Designing a minibinder for the heme utilization protein HuvX

The surface of HuvX that this binder covers is a stretch of β-strands bordered by loops, where leucine, phenylalanine and methionine side chains lie among charged ones.

Target sequence: MVEKQSHLANLAAYMQTNPEELLEKIAQDHHVTLTQVIQALPGAKIVDGSHFDAIWDEVTTWGEVLFLIHTGDVIAEISGELPSGSHSQKYFNLRHQKGLSGHIKAEHCQHIAFIERNFMKMSTASMIFLNHMGQAMFKIFVGRDEKHQLKADQLEKFRALAKKIN

Starting binder, 82 residues in four helices: QAGFYYLADYFGGLRGTNDEDVKKYYDQLMDAISDPDASDEEVKKIFRKLFRAIFGEDSDEDDFEEFWKFIKNQYQDYRKNR

Predicted starting complex, target first:
Amino acid sequence: MVEKQSHLANLAAYMQTNPEELLEKIAQDHHVTLTQVIQALPGAKIVDGSHFDAIWDEVTTWGEVLFLIHTGDVIAEISGELPSGSHSQKYFNLRHQKGLSGHIKAEHCQHIAFIERNFMKMSTASMIFLNHMGQAMFKIFVGRDEKHQLKADQLEKFRALAKKIN
Amino acid sequence: QAGFYYLADYFGGLRGTNDEDVKKYYDQLMDAISDPDASDEEVKKIFRKLFRAIFGEDSDEDDFEEFWKFIKNQYQDYRKNR
Repeated sequence: MVEKQSHLANLAAYMQTNPEELLEKIAQDHHVTLTQVIQALPGAKIVDGSHFDAIWDEVTTWGEVLFLIHTGDVIAEISGELPSGSHSQKYFNLRHQKGLSGHIKAEHCQHIAFIERNFMKMSTASMIFLNHMGQAMFKIFVGRDEKHQLKADQLEKFRALAKKIN
Repeated sequence: QAGFYYLADYFGGLRGTNDEDVKKYYDQLMDAISDPDASDEEVKKIFRKLFRAIFGEDSDEDDFEEFWKFIKNQYQDYRKNR
């Protein structure tokens, strides 16, 4: 407990002096998981992965968002409405429509994090779905308007969702 | 090796915009950063076009130089470990 608390405090202090550094890079450089980095990030909201369906279903109502798969081998950015899905044969199966389609092992999702960050004069608001290895499965970003700022209606819904989920 | 590709996270959602110039320069930037033979000057020129597409043609040069310094630091680590 004391050692774990000191480690998280040291990580949080590092992140305060490096407020724009990429979270995955911090995890790599400090030999910790992305989940552990997010646990040290001020203002981040982390909920249990059992909220997967509630969060996903809410986001399907927001209109166009950005879905990001970001692994060591793949970066895929898919813009569009988040499709609905249903559970069958151990997958959350996305309904076929334009844009994003596929199958997600939703039971592999251990945590879901709500994160707002500023990079210089550009803000982001994202939901990061984290597996049992503390790695990002995918991320969903609040979309941007014609002036490349976060869509105000989606940001409001993002914040309301983060407050609502326990 | 793939660490700098996380720049998509910094621009979070930007690639999904309907602005064709932003899409074009974003893709060009990612291509240039991943090309070990592209010079810093070449990458900077592309980033300037993207920056102006995002923030306007009258955007602040001091802001640009600050963003450039950050972007440069991100891909320089990748090129060192190549």

The binder's first helix makes most of the contacts. Its Asp9 forms a salt bridge with target Lys139, while its Tyr10 and Phe11 rest against target Phe119 and Met122, respectively. All structures and binding effects here are computed, not measured. Each design alters the running best, initially the starting binder, and its changes carry forward only if predicted binding improves.

Given phenylalanine 67 to tryptophan and aspartate 77 to phenylalanine, the model expects essentially unaltered binding. The larger Trp67 reaches beyond target Met120 to Phe119 and Met122, but binder position 77 loses its salt bridge with target Lys25. Gain and loss may cancel.

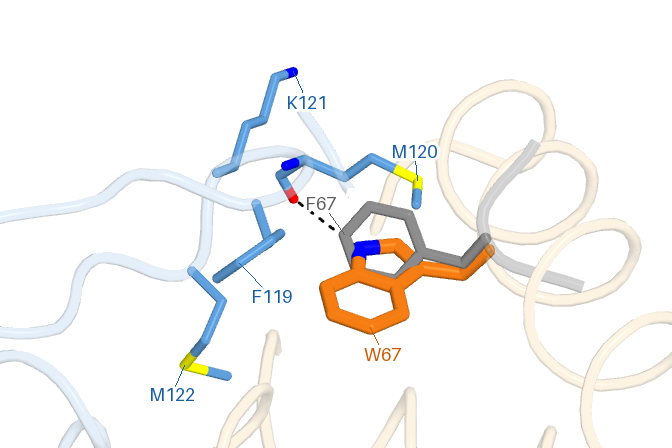
Phenylalanine 67 (gray) to tryptophan (orange), beside target Phe119, Met120 and Met122 (blue). Here and below, any dashes link polar atoms that lie close in one sampled model; the text follows the consensus of the predictions, so the two can differ.

For aspartate 9 to glutamine, tyrosine 10 to glutamate and phenylalanine 67 to tyrosine, predicted binding is far lower. The binder cannot be placed reliably. Removing both the charge that pairs with target Lys139 and the ring against target Phe119 is a plausible cause.

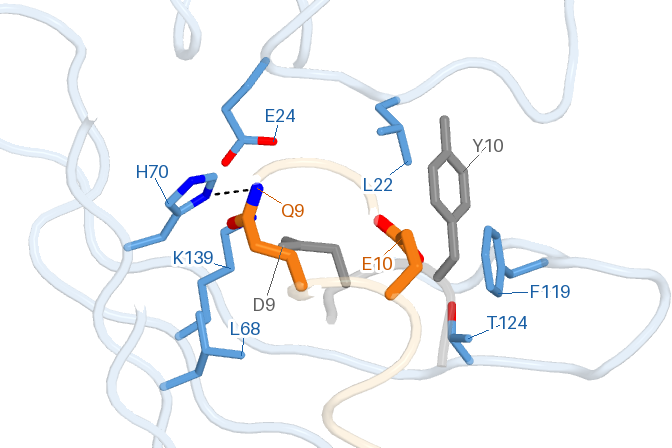
Aspartate 9 to glutamine and tyrosine 10 to glutamate, near target His70, Phe119 and Lys139.

Judged against the running best, a design with tyrosine 10 to valine and glycine 13 to glutamine has a looser predicted hold. Its placement is uncertain, but valine cannot reproduce tyrosine's hydrogen bonds to the target backbone at Glu20 and Leu22.

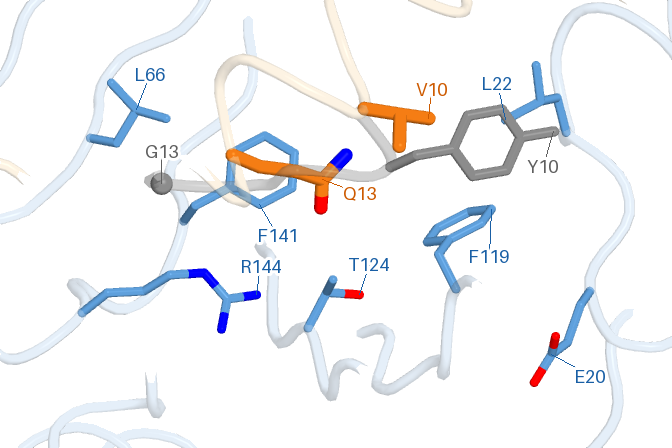
Tyrosine 10 to valine and glycine 13 to glutamine, near target Leu22, Phe119 and Arg144.

Changing glycine 13 to serine and glycine 16 to threonine greatly increases predicted affinity. Both glycines only graze the target. Ser13 now hydrogen-bonds to target Arg144, while Thr16 bonds to that residue's backbone and nestles against target Glu64, Val65, Leu66 and Gly143. These small hydroxyl-bearing side chains appear to fill unused space, though their shares cannot be separated. This design becomes the running best.

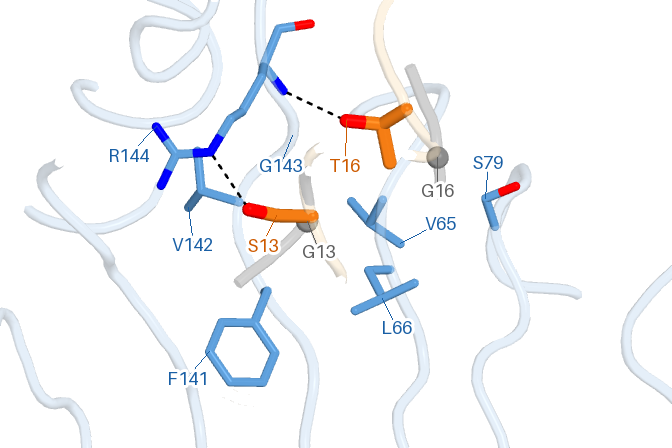
Glycine 13 to serine and glycine 16 to threonine, near target Leu66, Gly143 and Arg144.

Given glycine 12 to tyrosine, asparagine 18 to lysine and valine 22 to phenylalanine, the model expects greatly diminished binding. Tyr12 meets target Leu68 and Glu77, but Lys18 finds no lasting partner and Phe22 loses valine's contact with target His148. The added bulk may disturb a close fit.

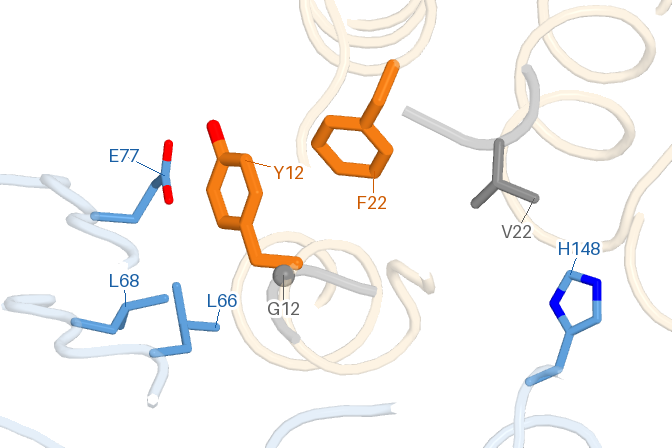
Glycine 12 to tyrosine and valine 22 to phenylalanine, near target Leu68, Glu77 and His148.

For aspartate 19 to glutamine and phenylalanine 70 to lysine, computed binding is lower. Gln19 still touches target His148 but loses aspartate's hydrogen bond to it. Lys70 trades aromatic contact with target Phe119 for a salt bridge with target Glu20, apparently too little compensation.

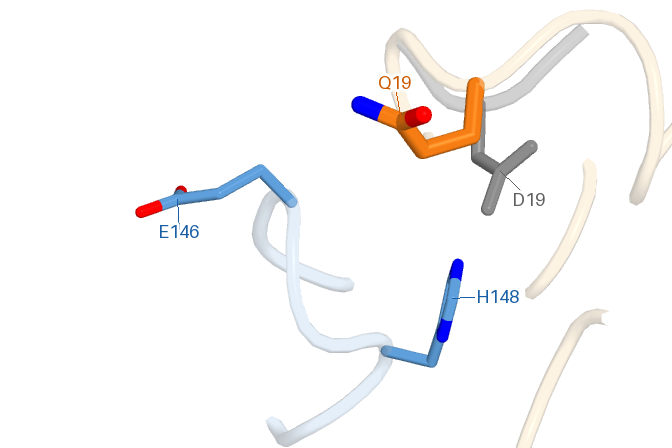
Aspartate 19 to glutamine, near target Glu146 and His148.

Against the running best, a design with aspartate 9 to tyrosine and threonine 16 to lysine has a much looser predicted hold. No dependable arrangement emerges. Tyrosine cannot form the salt bridge with target Lys139, and lysine may be too long for threonine's niche.

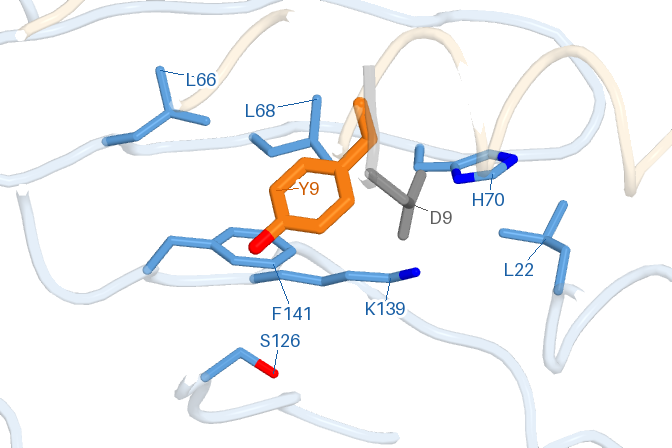
Aspartate 9 to tyrosine, laid onto the earlier design's pose, near target His70 and Lys139.

Changing aspartate 9 to tyrosine and threonine 16 to glutamine also sharply decreases predicted affinity, again leaving the placement unresolved. Both Tyr9 designs lengthen residue 16, so the damage could come from either position.

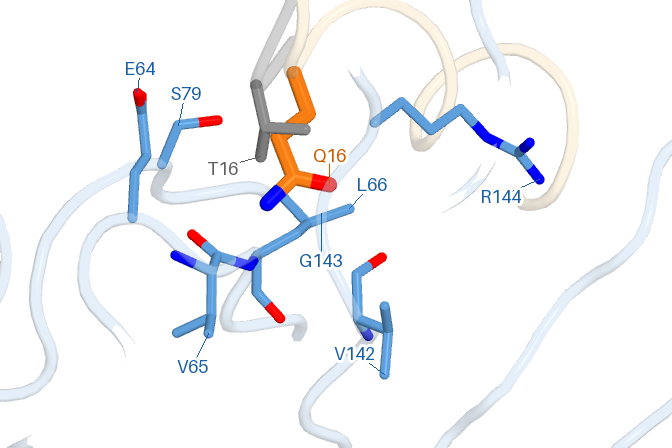
Threonine 16 to glutamine, near target Glu64, Leu66 and Arg144.

Given glutamine 1 to serine, tyrosine 5 to glutamate and aspartate 77 to glutamate, the model expects improved binding. Tyr5 only brushes target Ile75, whereas Glu5 lies against target Leu22, His70 and Ile75. Binder Tyr6 and Tyr10 gain hydrogen bonds to target Glu21 and Arg117, respectively, suggesting that the helix settles differently. Binder positions 1 and 77 make no lasting contact before or after, though their effects cannot be excluded. All three changes enter the running best.

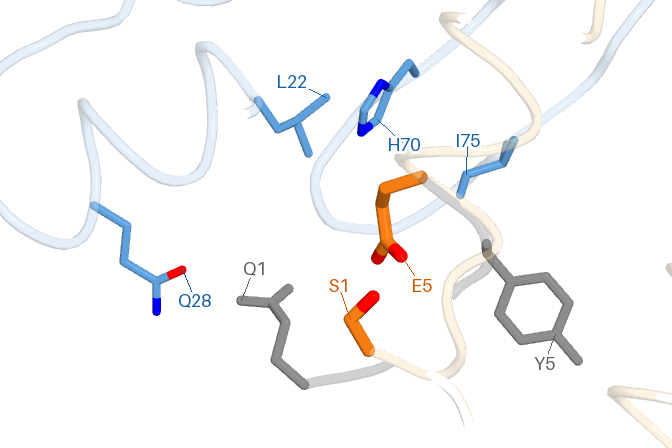
Tyrosine 5 to glutamate and glutamine 1 to serine, near target Leu22, His70 and Ile75.

For tyrosine 6 to glutamine and glutamine 74 to histidine, predicted binding is lower. Tyr6 hydrogen-bonds to target Glu21 and covers Leu22 and Phe119, while Gln6 hardly reaches the surface. Binder position 74 stays unengaged, so the lost ring is the likelier cause.

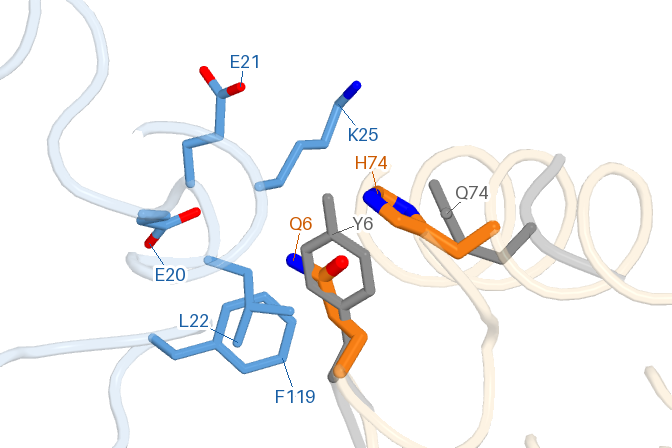
Tyrosine 6 to glutamine and glutamine 74 to histidine, near target Glu21, Leu22 and Phe119.

Compared with the running best, a design with leucine 14 to isoleucine, alanine 53 to leucine and isoleucine 54 to valine has a looser modelled hold. Ile14 largely withdraws from target Met122 and Arg144. Binder position 53 keeps its backbone hydrogen bond to target His148, but position 54 loses its own. Since all three remain hydrophobic, shape seems to matter.

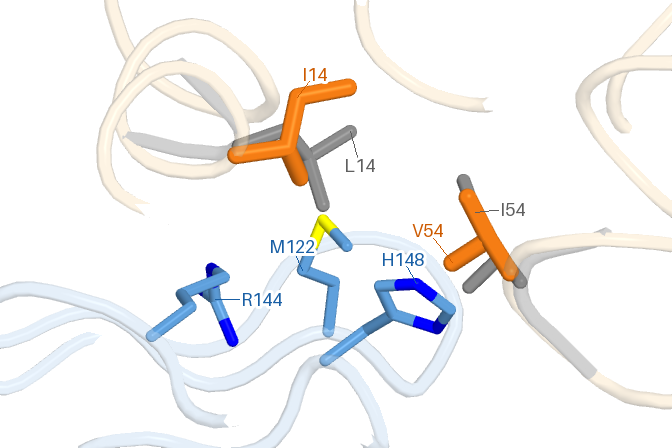
Leucine 14 to isoleucine and isoleucine 54 to valine, near target Met122, Arg144 and His148.

Changing tyrosine 6 to glutamine and phenylalanine 67 to aspartate greatly decreases predicted affinity. Here Gln6 hydrogen-bonds to the target backbone at Glu20 and Leu22 but misses Phe119. Asp67 loses contact with target Lys121 and sets a charge against nonpolar Met120, which may explain why this design fares worse than the earlier Gln6 design.

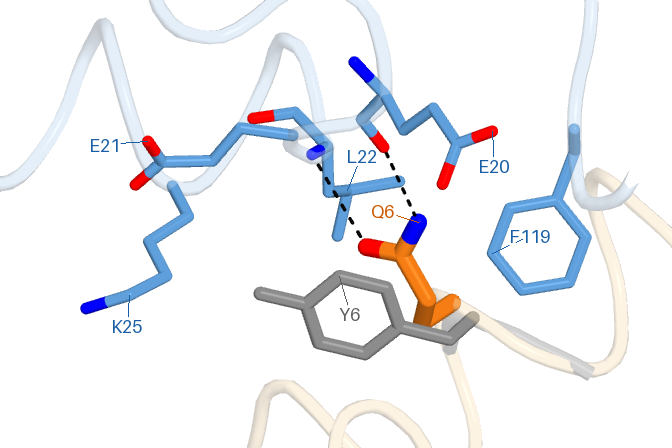
Tyrosine 6 to glutamine, near target Glu20, Leu22 and Phe119.

Given tyrosine 10 to valine and arginine 15 to leucine, the model expects greatly diminished binding. Val10 still touches target Phe119 but loses the hydrogen bonds to Glu20 and Arg117, and Leu15 gives up the salt bridge with target Glu77. Nonpolar contact seems a poor substitute for these pairings.

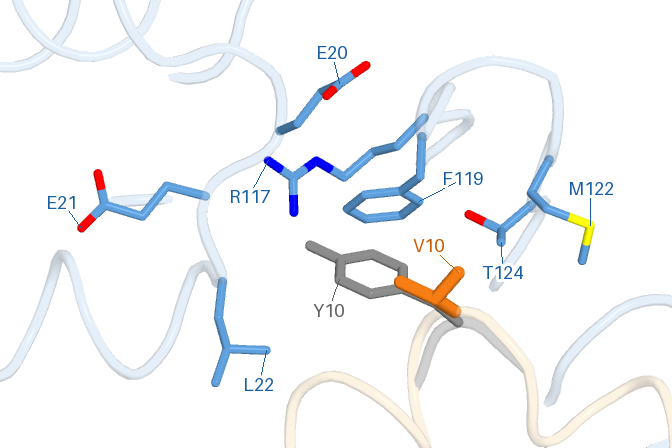
Tyrosine 10 to valine, near target Glu20, Arg117 and Phe119.

For arginine 15 to leucine, isoleucine 71 to valine and glutamine 74 to histidine, computed binding is far lower. The salt bridge with target Glu77 disappears again, and the shorter Val71 leaves target Met120, although His74 gains a hydrogen bond to target Glu21. Both Leu15 designs suggest that arginine matters, but neither isolates it.

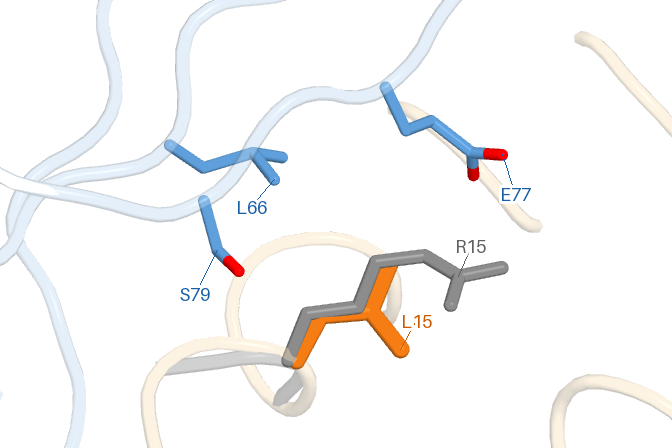
Arginine 15 to leucine, near target Leu66, Glu77 and Ser79.

Judged against the running best, a design with alanine 8 to glutamine, tyrosine 26 to isoleucine and phenylalanine 67 to tyrosine has a looser predicted hold. Gln8 shifts from target Glu77 to Ile75, and Ile26 loses tyrosine's hydrogen bond to that same glutamate. Tyr67 keeps target Met120 but exchanges Lys121 for Glu20. Leaving target Glu77 with fewer partners may contribute.

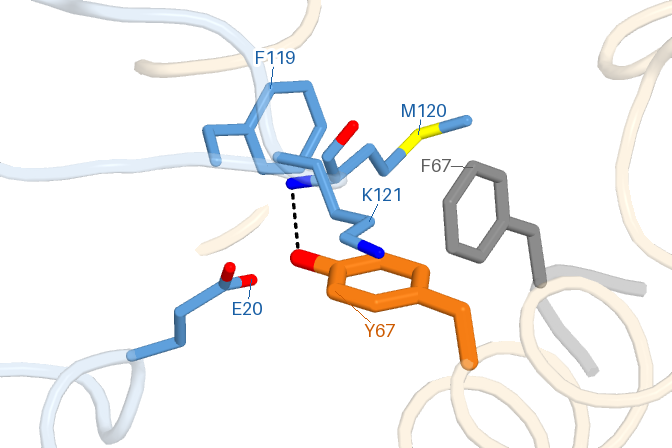
Phenylalanine 67 to tyrosine, near target Glu20, Met120 and Lys121.

Changing glutamate 5 to tyrosine, tyrosine 6 to phenylalanine and serine 13 to glycine decreases predicted affinity. Tyr5 retains only target Ile75, and Gly13 loses the hydrogen bond to target Arg144. Phe6 makes no lasting contact, hinting that tyrosine's hydroxyl helps seat the ring.

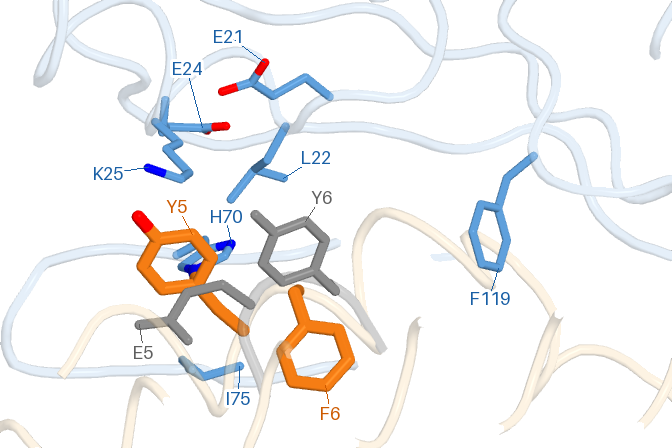
Glutamate 5 to tyrosine and tyrosine 6 to phenylalanine, near target Glu21, Leu22 and Ile75.

Given tyrosine 6 to methionine, serine 13 to tryptophan and threonine 16 to glutamine, the model expects greatly diminished binding. The complex is too uncertain to supply new contacts, but larger residues at binder positions 13 and 16 may crowd the space beside target Arg144.

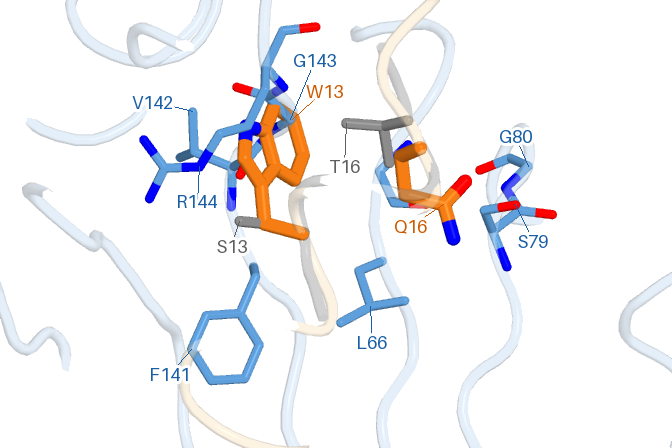
Serine 13 to tryptophan and threonine 16 to glutamine, laid onto the earlier design's pose, near target Leu66, Phe141 and Arg144.

The best design overall carries Ser1, Glu5, Ser13, Thr16 and Glu77. It is predicted to bind far better than the starting binder, through a confidently modelled interface.

Final sequence: SAGFEYLADYFGSLRTTNDEDVKKYYDQLMDAISDPDASDEEVKKIFRKLFRAIFGEDSDEDDFEEFWKFIKNQYQEYRKNR

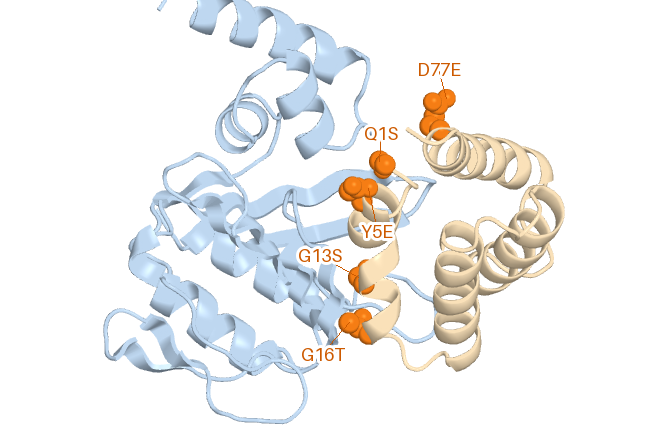
The final complex, with the target pale blue, the binder pale orange and side chains that differ from the start as orange spheres.

The predictions favor a first helix that combines close packing with specific polar pairings, although the changes come in groups and each residue's role is inferred. The largest gain comes with small hydroxyl-bearing residues at binder positions 13 and 16, beside target Arg144. Tyrosines suit positions 6 and 10, covering target Phe119 while making hydrogen bonds, and glutamate appears preferable to tyrosine at position 5. Binder Asp9 and Arg15 complement the charges of target Lys139 and Glu77.

Around this core, the predictions favor keeping binder Leu14, Ile54, Phe67, Phe70 and Ile71 as hydrophobic cover for the target stretch from Phe119 to Met122, with binder Asp19 and Tyr26 hydrogen-bonding to target His148 and Glu77. They argue against bulky side chains at binder positions 12, 13 and 16, charges at positions 67 and 70, and nonpolar replacements for residues that already have a polar partner.